# Tuning a helical minibinder against a CheY-like receiver domain

The target is a CheY-like receiver domain from Sphingobacteriaceae, a fold common in bacterial signalling.

Target sequence: MNSYRYKNVLLIDDNHIDNLINRKILDNAHYAETITVIDSPEEAFEFVRNSLVTGNDVPEVIFLDLRMPIMNGFEFLRSLIELPNLKPDLIKIFVLSSSLDPKDIKRINENHLVSRFIGKPLTNQILEEI

The 70-residue starting binder: SADAAFMIFVALYYMFQAKLESSDDSEDKKKVIKILKKLLKDVIDMIKDAGDKKLFEELSEDFAEFLAQQ

This is the structural model for those sequences.
Amino acid sequence: MNSYRYKNVLLIDDNHIDNLINRKILDNAHYAETITVIDSPEEAFEFVRNSLVTGNDVPEVIFLDLRMPIMNGFEFLRSLIELPNLKPDLIKIFVLSSSLDPKDIKRINENHLVSRFIGKPLTNQILEEI
Amino acid sequence: SADAAFMIFVALYYMFQAKLESSDDSEDKKKVIKILKKLLKDVIDMIKDAGDKKLFEELSEDFAEFLAQQ
């Protein structure tokens, strides 16, 4: 009998194929009881903000795509850092990217909310580590 | 199986993305992109033939949308 590792996980990515791939990989690994997929970083920010206000459905893990056209992943992280009810270590944030640009990696490693920079796609081996 | 075909799709898809993002403008790049695109379409059909109609429909729609944005 497989138990889920986390209760609530949030995927933030505007690419529908990436979302389909990552959701299926997460489902097969029994990684999360509930997987929420949001393809708009603005909607994702409001989802997180509201969950922190209500205490309901707070994501334990966020997988965040870095390169989104309107509000990129760096802007999303900046918005989160400024939330007053975001306690340290409450939410694990993993940044997913199909590119390993050293400038992006450096910027993400300087962000204290981000646990790890991960190259796409998610793999079972990576999921076992996180 | 449908699961095996899906994992092949994932591998080919990220190879395809990496090639699209490459700064290489050669004729070889264009040939590789055409081959990968055909292989990806063929693997989507294999998912259908393996009986996962729902995954086939979702993946077909999303891949067509992805290609339209390129």

The site centres on a target helix, where greasy Ile17, Leu20 and Ile21 sit among polar His16, Asp18 and Lys24. Loops add Asn15, Ser98, Lys120 and Pro121. The binder meets this surface with its first and third helices.

All structures and outcomes here are computed, and none has been tested in the lab. Swaps are always in the binder, and the residues they touch belong to the target.

## Variant 1

Problem: Briefly, how do phenylalanine 6 to methionine, valine 10 to isoleucine, aspartate 62 to leucine and phenylalanine 66 to arginine change binding? The old residues line the target helix from His16 to Lys24.

Solution: They erode predicted binding. Leu62 adds target Leu20, but Met6 keeps only Ile21. Losing aromatic surface may outweigh the gain.

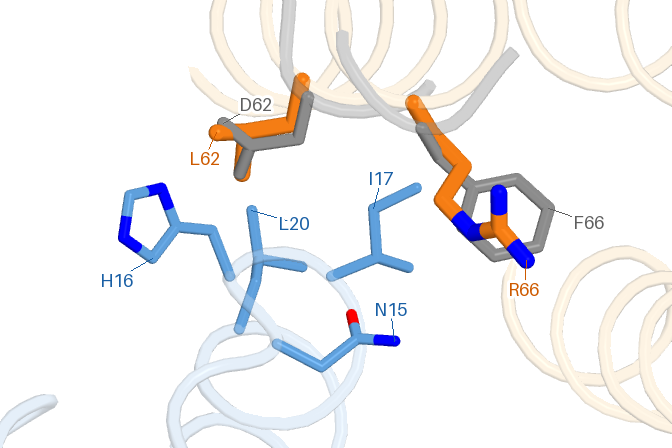
Aspartate 62 to leucine and phenylalanine 66 to arginine by target Asn15, His16, Ile17 and Leu20, with old side chains gray, new ones orange and target residues blue. In every panel, a dashed line is a polar contact in that particular model; a bond that most other predictions lack is treated as absent in the text.

## Variant 2

Problem: Are aspartate 3 to glycine, tyrosine 14 to leucine and glutamate 65 to aspartate an improvement? Asp3 pairs with target Lys24, Tyr14 hydrogen-bonds to Asp18 beside Pro121, and Glu65 grazes His16.

Solution: No, a large predicted regression, with no reliable binding arrangement. Leucine cannot supply tyrosine's hydrogen bond, which may contribute.

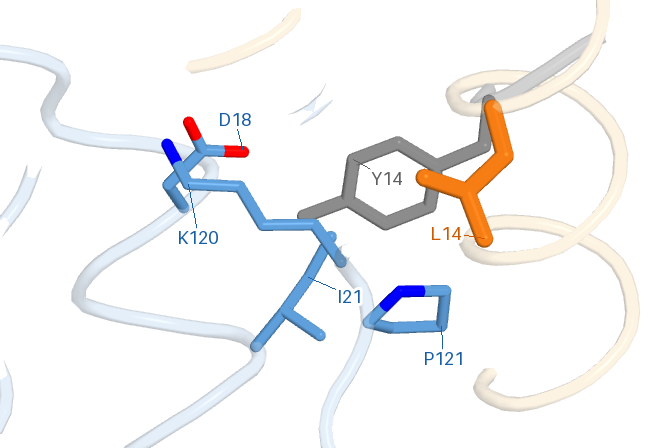
Tyrosine 14 to leucine, overlaid on the earlier pose, near target Asp18, Ile21, Lys120 and Pro121.

## Variant 3

Problem: How would binding shift with glutamine 17 to arginine, leucine 55 to aspartate, aspartate 62 to alanine and glutamine 69 to arginine? Gln17 brushes target Asn15, Leu55 meets Lys24, Asp62 meets His16 and Ile17, and Gln69 has no steady partner.

Solution: Predicted binding hardly shifts. Arg17, Asp55 and Arg69 form salt bridges with target Asp18, Lys24 and Asp14, respectively. Binder Phe6 and Leu59 lose Leu20, perhaps cancelling the benefit.

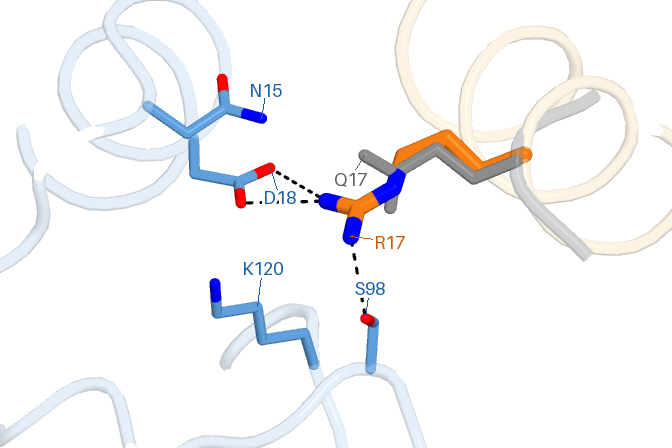
Glutamine 17 to arginine among target Asn15, Asp18, Ser98 and Lys120.

## Variant 4

Problem: True or false: phenylalanine 6 to isoleucine, glutamate 58 to aspartate and leucine 59 to isoleucine loosen binding. All the old residues touch target Leu20.

Solution: True, predicted binding is far weaker, and the binder's placement is uncertain. Shorter or differently branched side chains may cover Leu20 poorly.

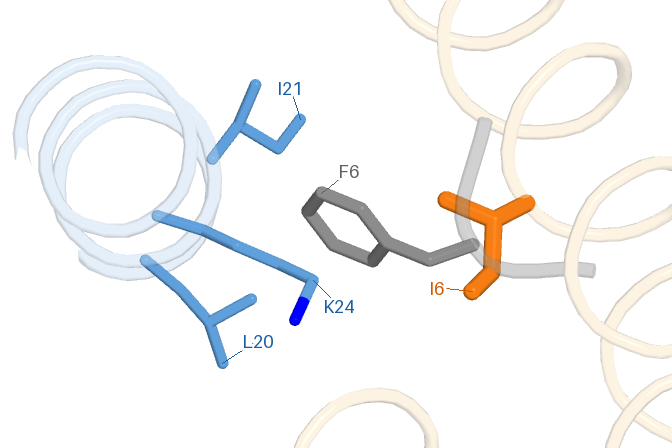
Phenylalanine 6 to isoleucine beside target Leu20, Ile21 and Lys24.

## Variant 5

Problem: Do glutamine 17 to arginine, aspartate 62 to alanine and glutamine 69 to arginine sacrifice binding strength? Of the old residues, only Asp62 sits firmly against the target, at His16 and Ile17.

Solution: No, predicted strength improves, and these swaps enter the running best. Arg17 bonds with target Asp18 and Ser98 despite the like charge of Lys120, and Arg69 reaches Asp14's backbone. Ala62 removes a charge beside greasy Ile17, and binder Tyr13 gains a hydrogen bond to Asp18. Only Asp55 separates this from variant 3, so it appears to be a cost there.

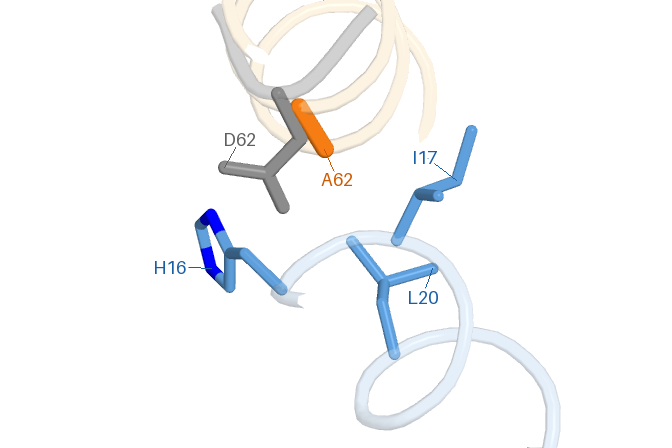
Aspartate 62 to alanine by target His16, Ile17 and Leu20.

## Variant 6

Problem: What do valine 10 to methionine, phenylalanine 66 to leucine and arginine 69 to tyrosine do to binding? Val10 touches target Ile21 and Pro121, Phe66 touches Ile17, and Arg69 bonds to Asp14.

Solution: They sharply erode modelled binding. Met10 trades Pro121 for Ile25 and Tyr69 finds no steady partner, both plausible costs.

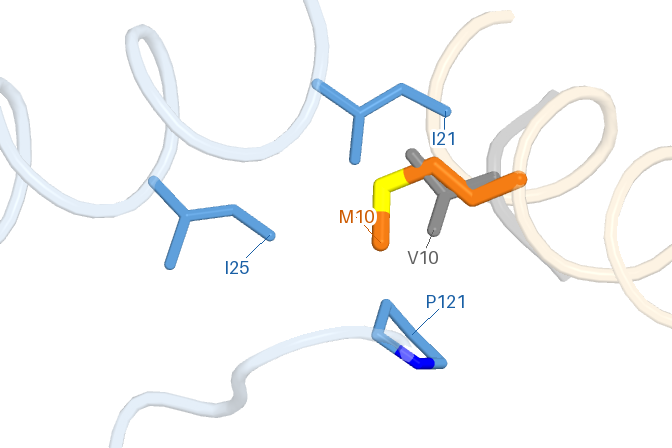
Valine 10 to methionine near target Ile21, Ile25 and Pro121.

## Variant 7

Problem: Do tyrosine 13 to phenylalanine, tyrosine 14 to tryptophan, leucine 59 to proline and phenylalanine 63 to aspartate improve binding? The tyrosines hydrogen-bond to target Asp18, while Leu59 covers Leu20 and Phe63 covers Ile17.

Solution: No, the prediction is a steep regression without a trustworthy pose. Suspects abound: both hydroxyls vanish, proline disrupts helices, and aspartate suits a greasy patch badly.

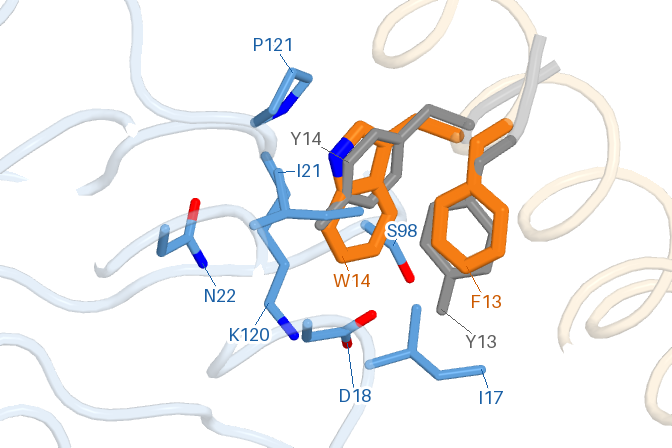
Tyrosine 14 to tryptophan and tyrosine 13 to phenylalanine around target Ile17, Asp18, Ile21 and Pro121.

## Variant 8

Problem: How would binding respond to tyrosine 13 to valine, tyrosine 14 to valine, glutamate 58 to isoleucine and phenylalanine 66 to leucine? The tyrosines share target Asp18 and Ile21, Glu58 meets Leu20, and Phe66 meets Ile17.

Solution: It is expected to weaken greatly. The binder shifts, with Val13 keeping only Ile21 and Val14 only Pro121. Valine is probably too small to replace the rings, and it cannot bond to Asp18.

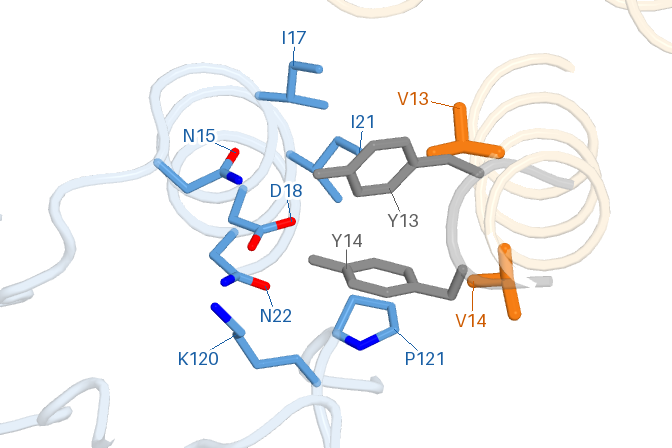
Tyrosines 13 and 14 to valine near target Asn15, Asp18, Ile21 and Pro121.

## Variant 9

Problem: True or false: glutamate 58 to lysine, alanine 62 to glycine and arginine 69 to tryptophan loosen binding. The old residues touch target Leu20, His16 and Ile17, and Asp14, respectively.

Solution: True, modelled binding is weaker. Lys58 retains Leu20, but Gly62 only skims Ile17 and Trp69 loses Asp14. Glycine may also soften the helix.

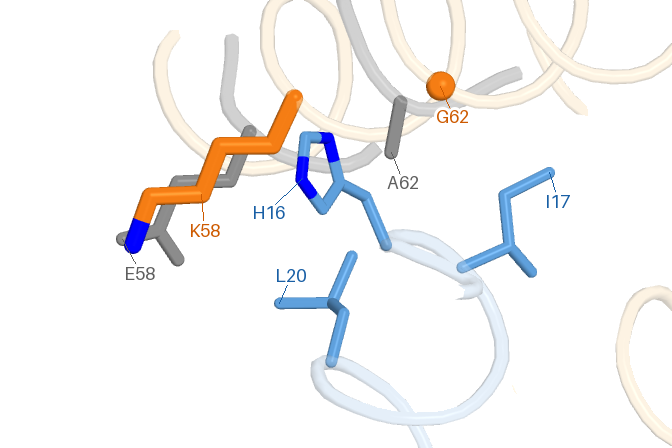
Alanine 62 to glycine and glutamate 58 to lysine by target His16, Ile17 and Leu20.

## Variant 10

Problem: Is strength sacrificed by phenylalanine 6 to tryptophan, tyrosine 13 to leucine, glutamate 65 to asparagine and arginine 69 to histidine? Phe6 rests against target Ile21 and Lys24. Tyr13 bonds to Asn15 and Asp18, Glu65 to His16, and Arg69 to Asp14.

Solution: Yes, much predicted strength goes. Trp6 keeps its partners, but those hydrogen bonds all disappear, a likely cause.

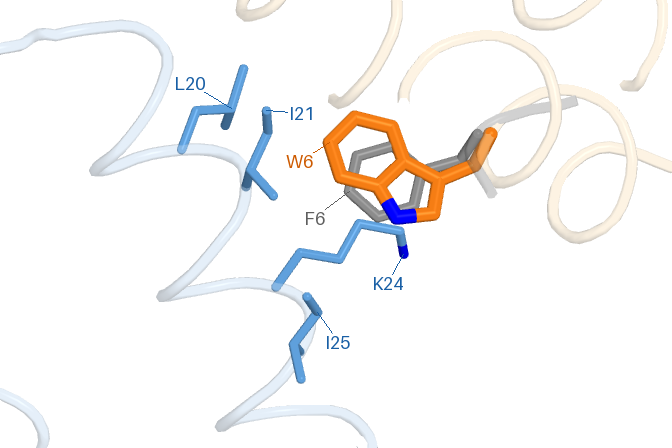
Phenylalanine 6 to tryptophan near target Leu20, Ile21, Lys24 and Ile25.

## Variant 11

Problem: Briefly, how do aspartate 3 to glutamate, glutamate 21 to aspartate and leucine 59 to tyrosine affect binding? Asp3 grazes target Lys24, Glu21 bonds to Ser98, and Leu59 covers Leu20.

Solution: They heavily erode predicted binding. Asp21 and Tyr59 keep their partners, yet binder Tyr13 loses Asn15 and Arg17 loses its bond to Ser98. The bulkier Tyr59 may nudge the interface.

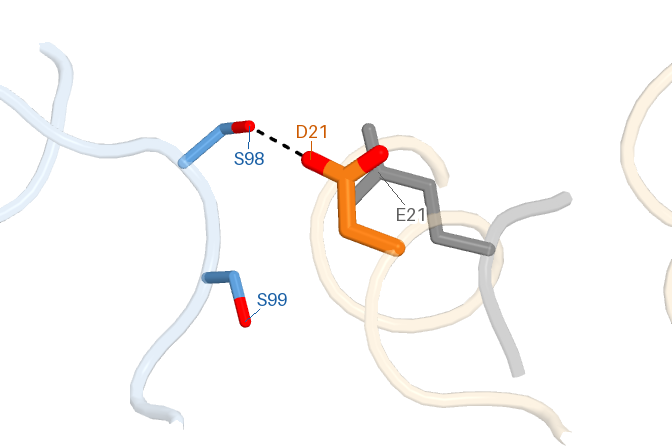
Glutamate 21 to aspartate beside target Ser98 and Ser99.

## Variant 12

Problem: Are tyrosine 13 to arginine, glutamate 58 to phenylalanine, alanine 62 to glutamate and phenylalanine 66 to methionine an improvement? Glu58 touches target Leu20, and the others surround Ile17.

Solution: No, a major predicted regression, with no dependable pose. New charges beside Ile17 could be responsible.

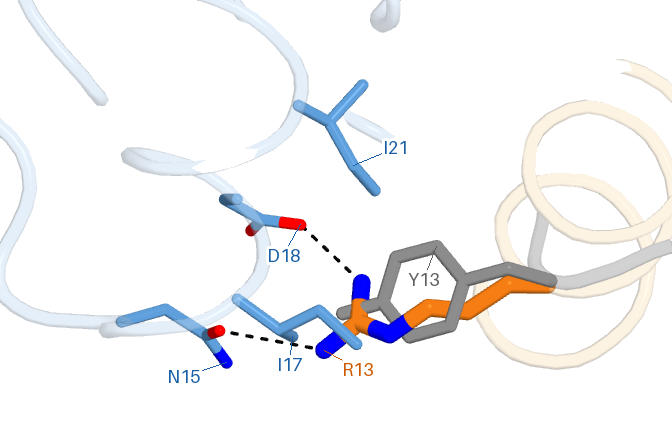
Tyrosine 13 to arginine near target Asn15, Ile17, Asp18 and Ile21.

## Variant 13

Problem: How would binding shift with glutamate 21 to isoleucine, leucine 55 to isoleucine, glutamate 58 to aspartate and alanine 62 to methionine? The old residues meet target Ser98, Lys24, Leu20, and His16 and Ile17, respectively.

Solution: It would likely weaken a great deal. Asp58 pairs with Lys24 and Met62 reaches Leu20 and Ile21, but binder Phe6 loses Ile21 and Tyr13 loses Asp18. Methionine's bulk may displace the first helix.

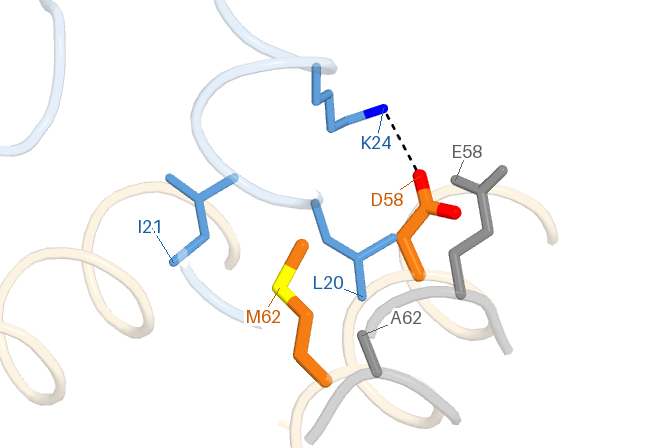
Alanine 62 to methionine and glutamate 58 to aspartate by target Leu20, Ile21 and Lys24, with the old binder overlaid on the new pose.

## Variant 14

Problem: True or false: tyrosine 13 to isoleucine, tyrosine 14 to phenylalanine and glutamate 21 to leucine loosen binding. The tyrosines bond to target Asp18, and Glu21 to Ser98.

Solution: True, predicted binding is weaker. Those bonds go, but Phe14 still lies against Lys120 and Pro121, which may limit the damage.

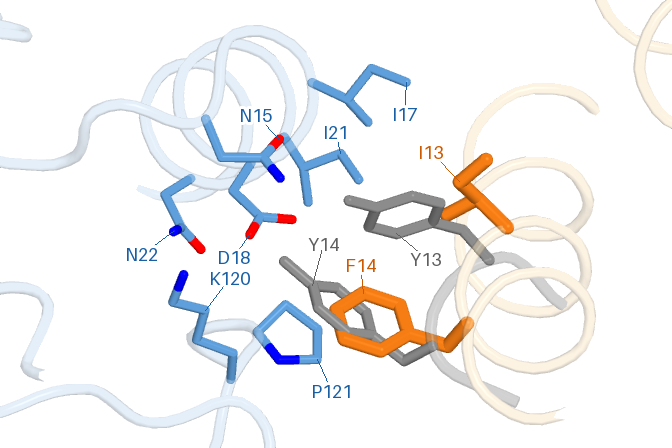
Tyrosine 14 to phenylalanine and tyrosine 13 to isoleucine around target Ile17, Asp18, Lys120 and Pro121.

## Variant 15

Problem: Do phenylalanine 9 to tyrosine, tyrosine 13 to glutamate and arginine 17 to methionine sacrifice strength? Phe9 touches target Ile17, while Tyr13 and Arg17 engage Asp18.

Solution: Yes, predicted strength plunges and no convincing pose emerges. Asp18 would lose its positive partner and face a negative one, a plausible cause.

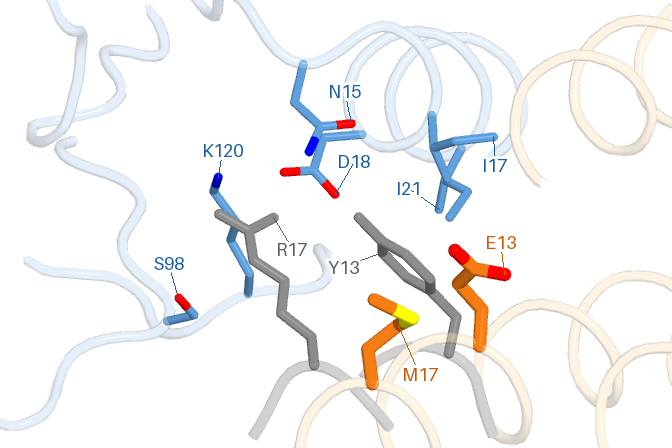
Tyrosine 13 to glutamate and arginine 17 to methionine near target Asn15, Ile17, Asp18 and Ser98.

## Variant 16

Problem: What do aspartate 3 to methionine, lysine 37 to glutamine, leucine 55 to aspartate and phenylalanine 66 to leucine do to binding? Asp3 grazes target Lys24 and Leu55 leans on it, Phe66 touches Ile17, and Lys37 has no steady partner.

Solution: They boost predicted binding, and all join the running best. Met3 reaches target Asn28, and Asp55 pairs with Lys24 despite nearby Asp27. Binder Met7 gains Ile25 and Phe56 gains Lys24, while Leu66 only skims Ile17 and Gln37 stays clear. A broader hold on this end of the helix may help. No swap earns sole credit, and Asp55's value seems to depend on context.

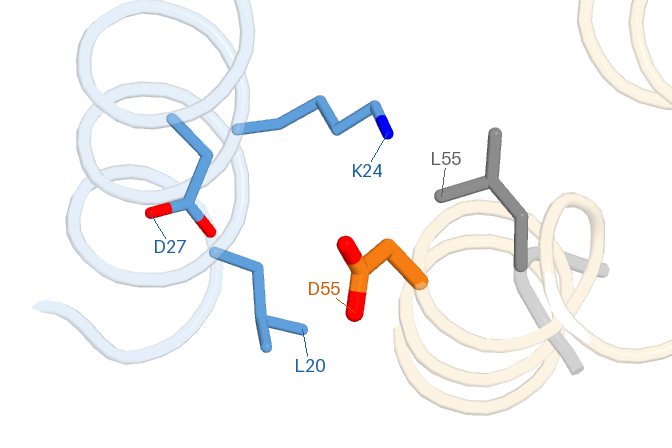
Leucine 55 to aspartate beside target Leu20, Lys24 and Asp27.

## Variant 17

Problem: Do tyrosine 13 to methionine, tyrosine 14 to isoleucine, aspartate 55 to glutamate and phenylalanine 63 to tyrosine improve binding? The tyrosines bond to target Asp18, Asp55 pairs with Lys24, and Phe63 covers Ile17.

Solution: No, a large predicted regression, with the placement unresolved. Losing both tyrosines is again a suspect.

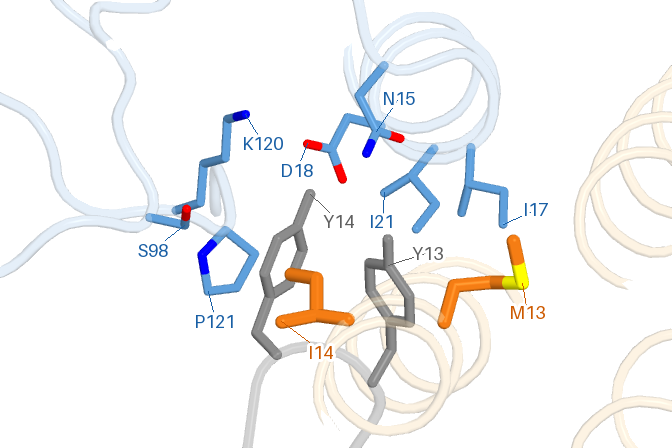
Tyrosine 14 to isoleucine and tyrosine 13 to methionine, overlaid on the earlier pose, near target Ile17, Asp18, Ile21 and Pro121.

## Variant 18

Problem: How would binding shift with tyrosine 13 to phenylalanine, arginine 17 to tyrosine, glutamate 58 to leucine and alanine 62 to isoleucine? Tyr13 and Arg17 engage target Asp18, while Glu58 and Ala62 brush Leu20.

Solution: It is expected to weaken severely, with no credible pose. Removing a hydroxyl and a positive charge probably leaves Asp18 poorly satisfied.

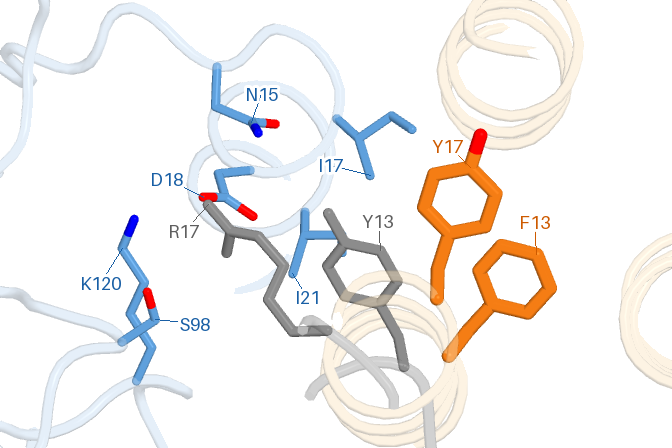
Tyrosine 13 to phenylalanine and arginine 17 to tyrosine, overlaid on the earlier pose, near target Ile17, Asp18, Ser98 and Lys120.

## What this target wants

The overall best is variant 16, which also carries variant 5's swaps. It is predicted to bind far better than the start, with a confidently modelled interface.

Final sequence: SAMAAFMIFVALYYMFRAKLESSDDSEDKKKVIKILQKLLKDVIDMIKDAGDKKDFEELSEAFAELLARQ

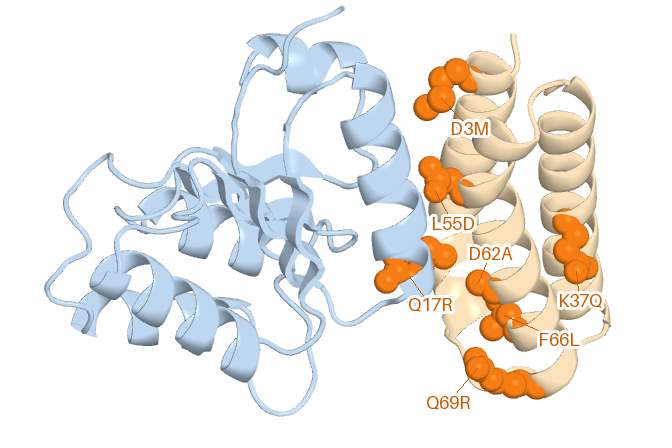
The final complex, with the target pale blue, the binder pale orange and side chains changed from the start as orange spheres.

The predictions favor surrounding target Asp18 with binder Tyr13, Tyr14 and Arg17. The tyrosines offer hydrogen bonds while their rings cover Ile17, Ile21 and Pro121, and arginine supplies the opposite charge. Every variant replacing either tyrosine fares worse, though always alongside other swaps.

They also favor well-fitted hydrophobic side chains over target Ile17, Leu20 and Ile21: binder Phe6, Phe9, Val10, Leu59 and Phe63. Toward target Lys24, Ile25 and Asn28, binder Met3, Met7 and Phe56 extend the interface, with Asp55 a helpful partner for Lys24 perhaps only in this setting.

The modelled outcomes argue against stripping Asp18's partners, putting charges against Ile17, reshaping Leu59, or replacing Ala62 with glycine or something bulky. A new salt bridge seems to offer little if existing packing is lost.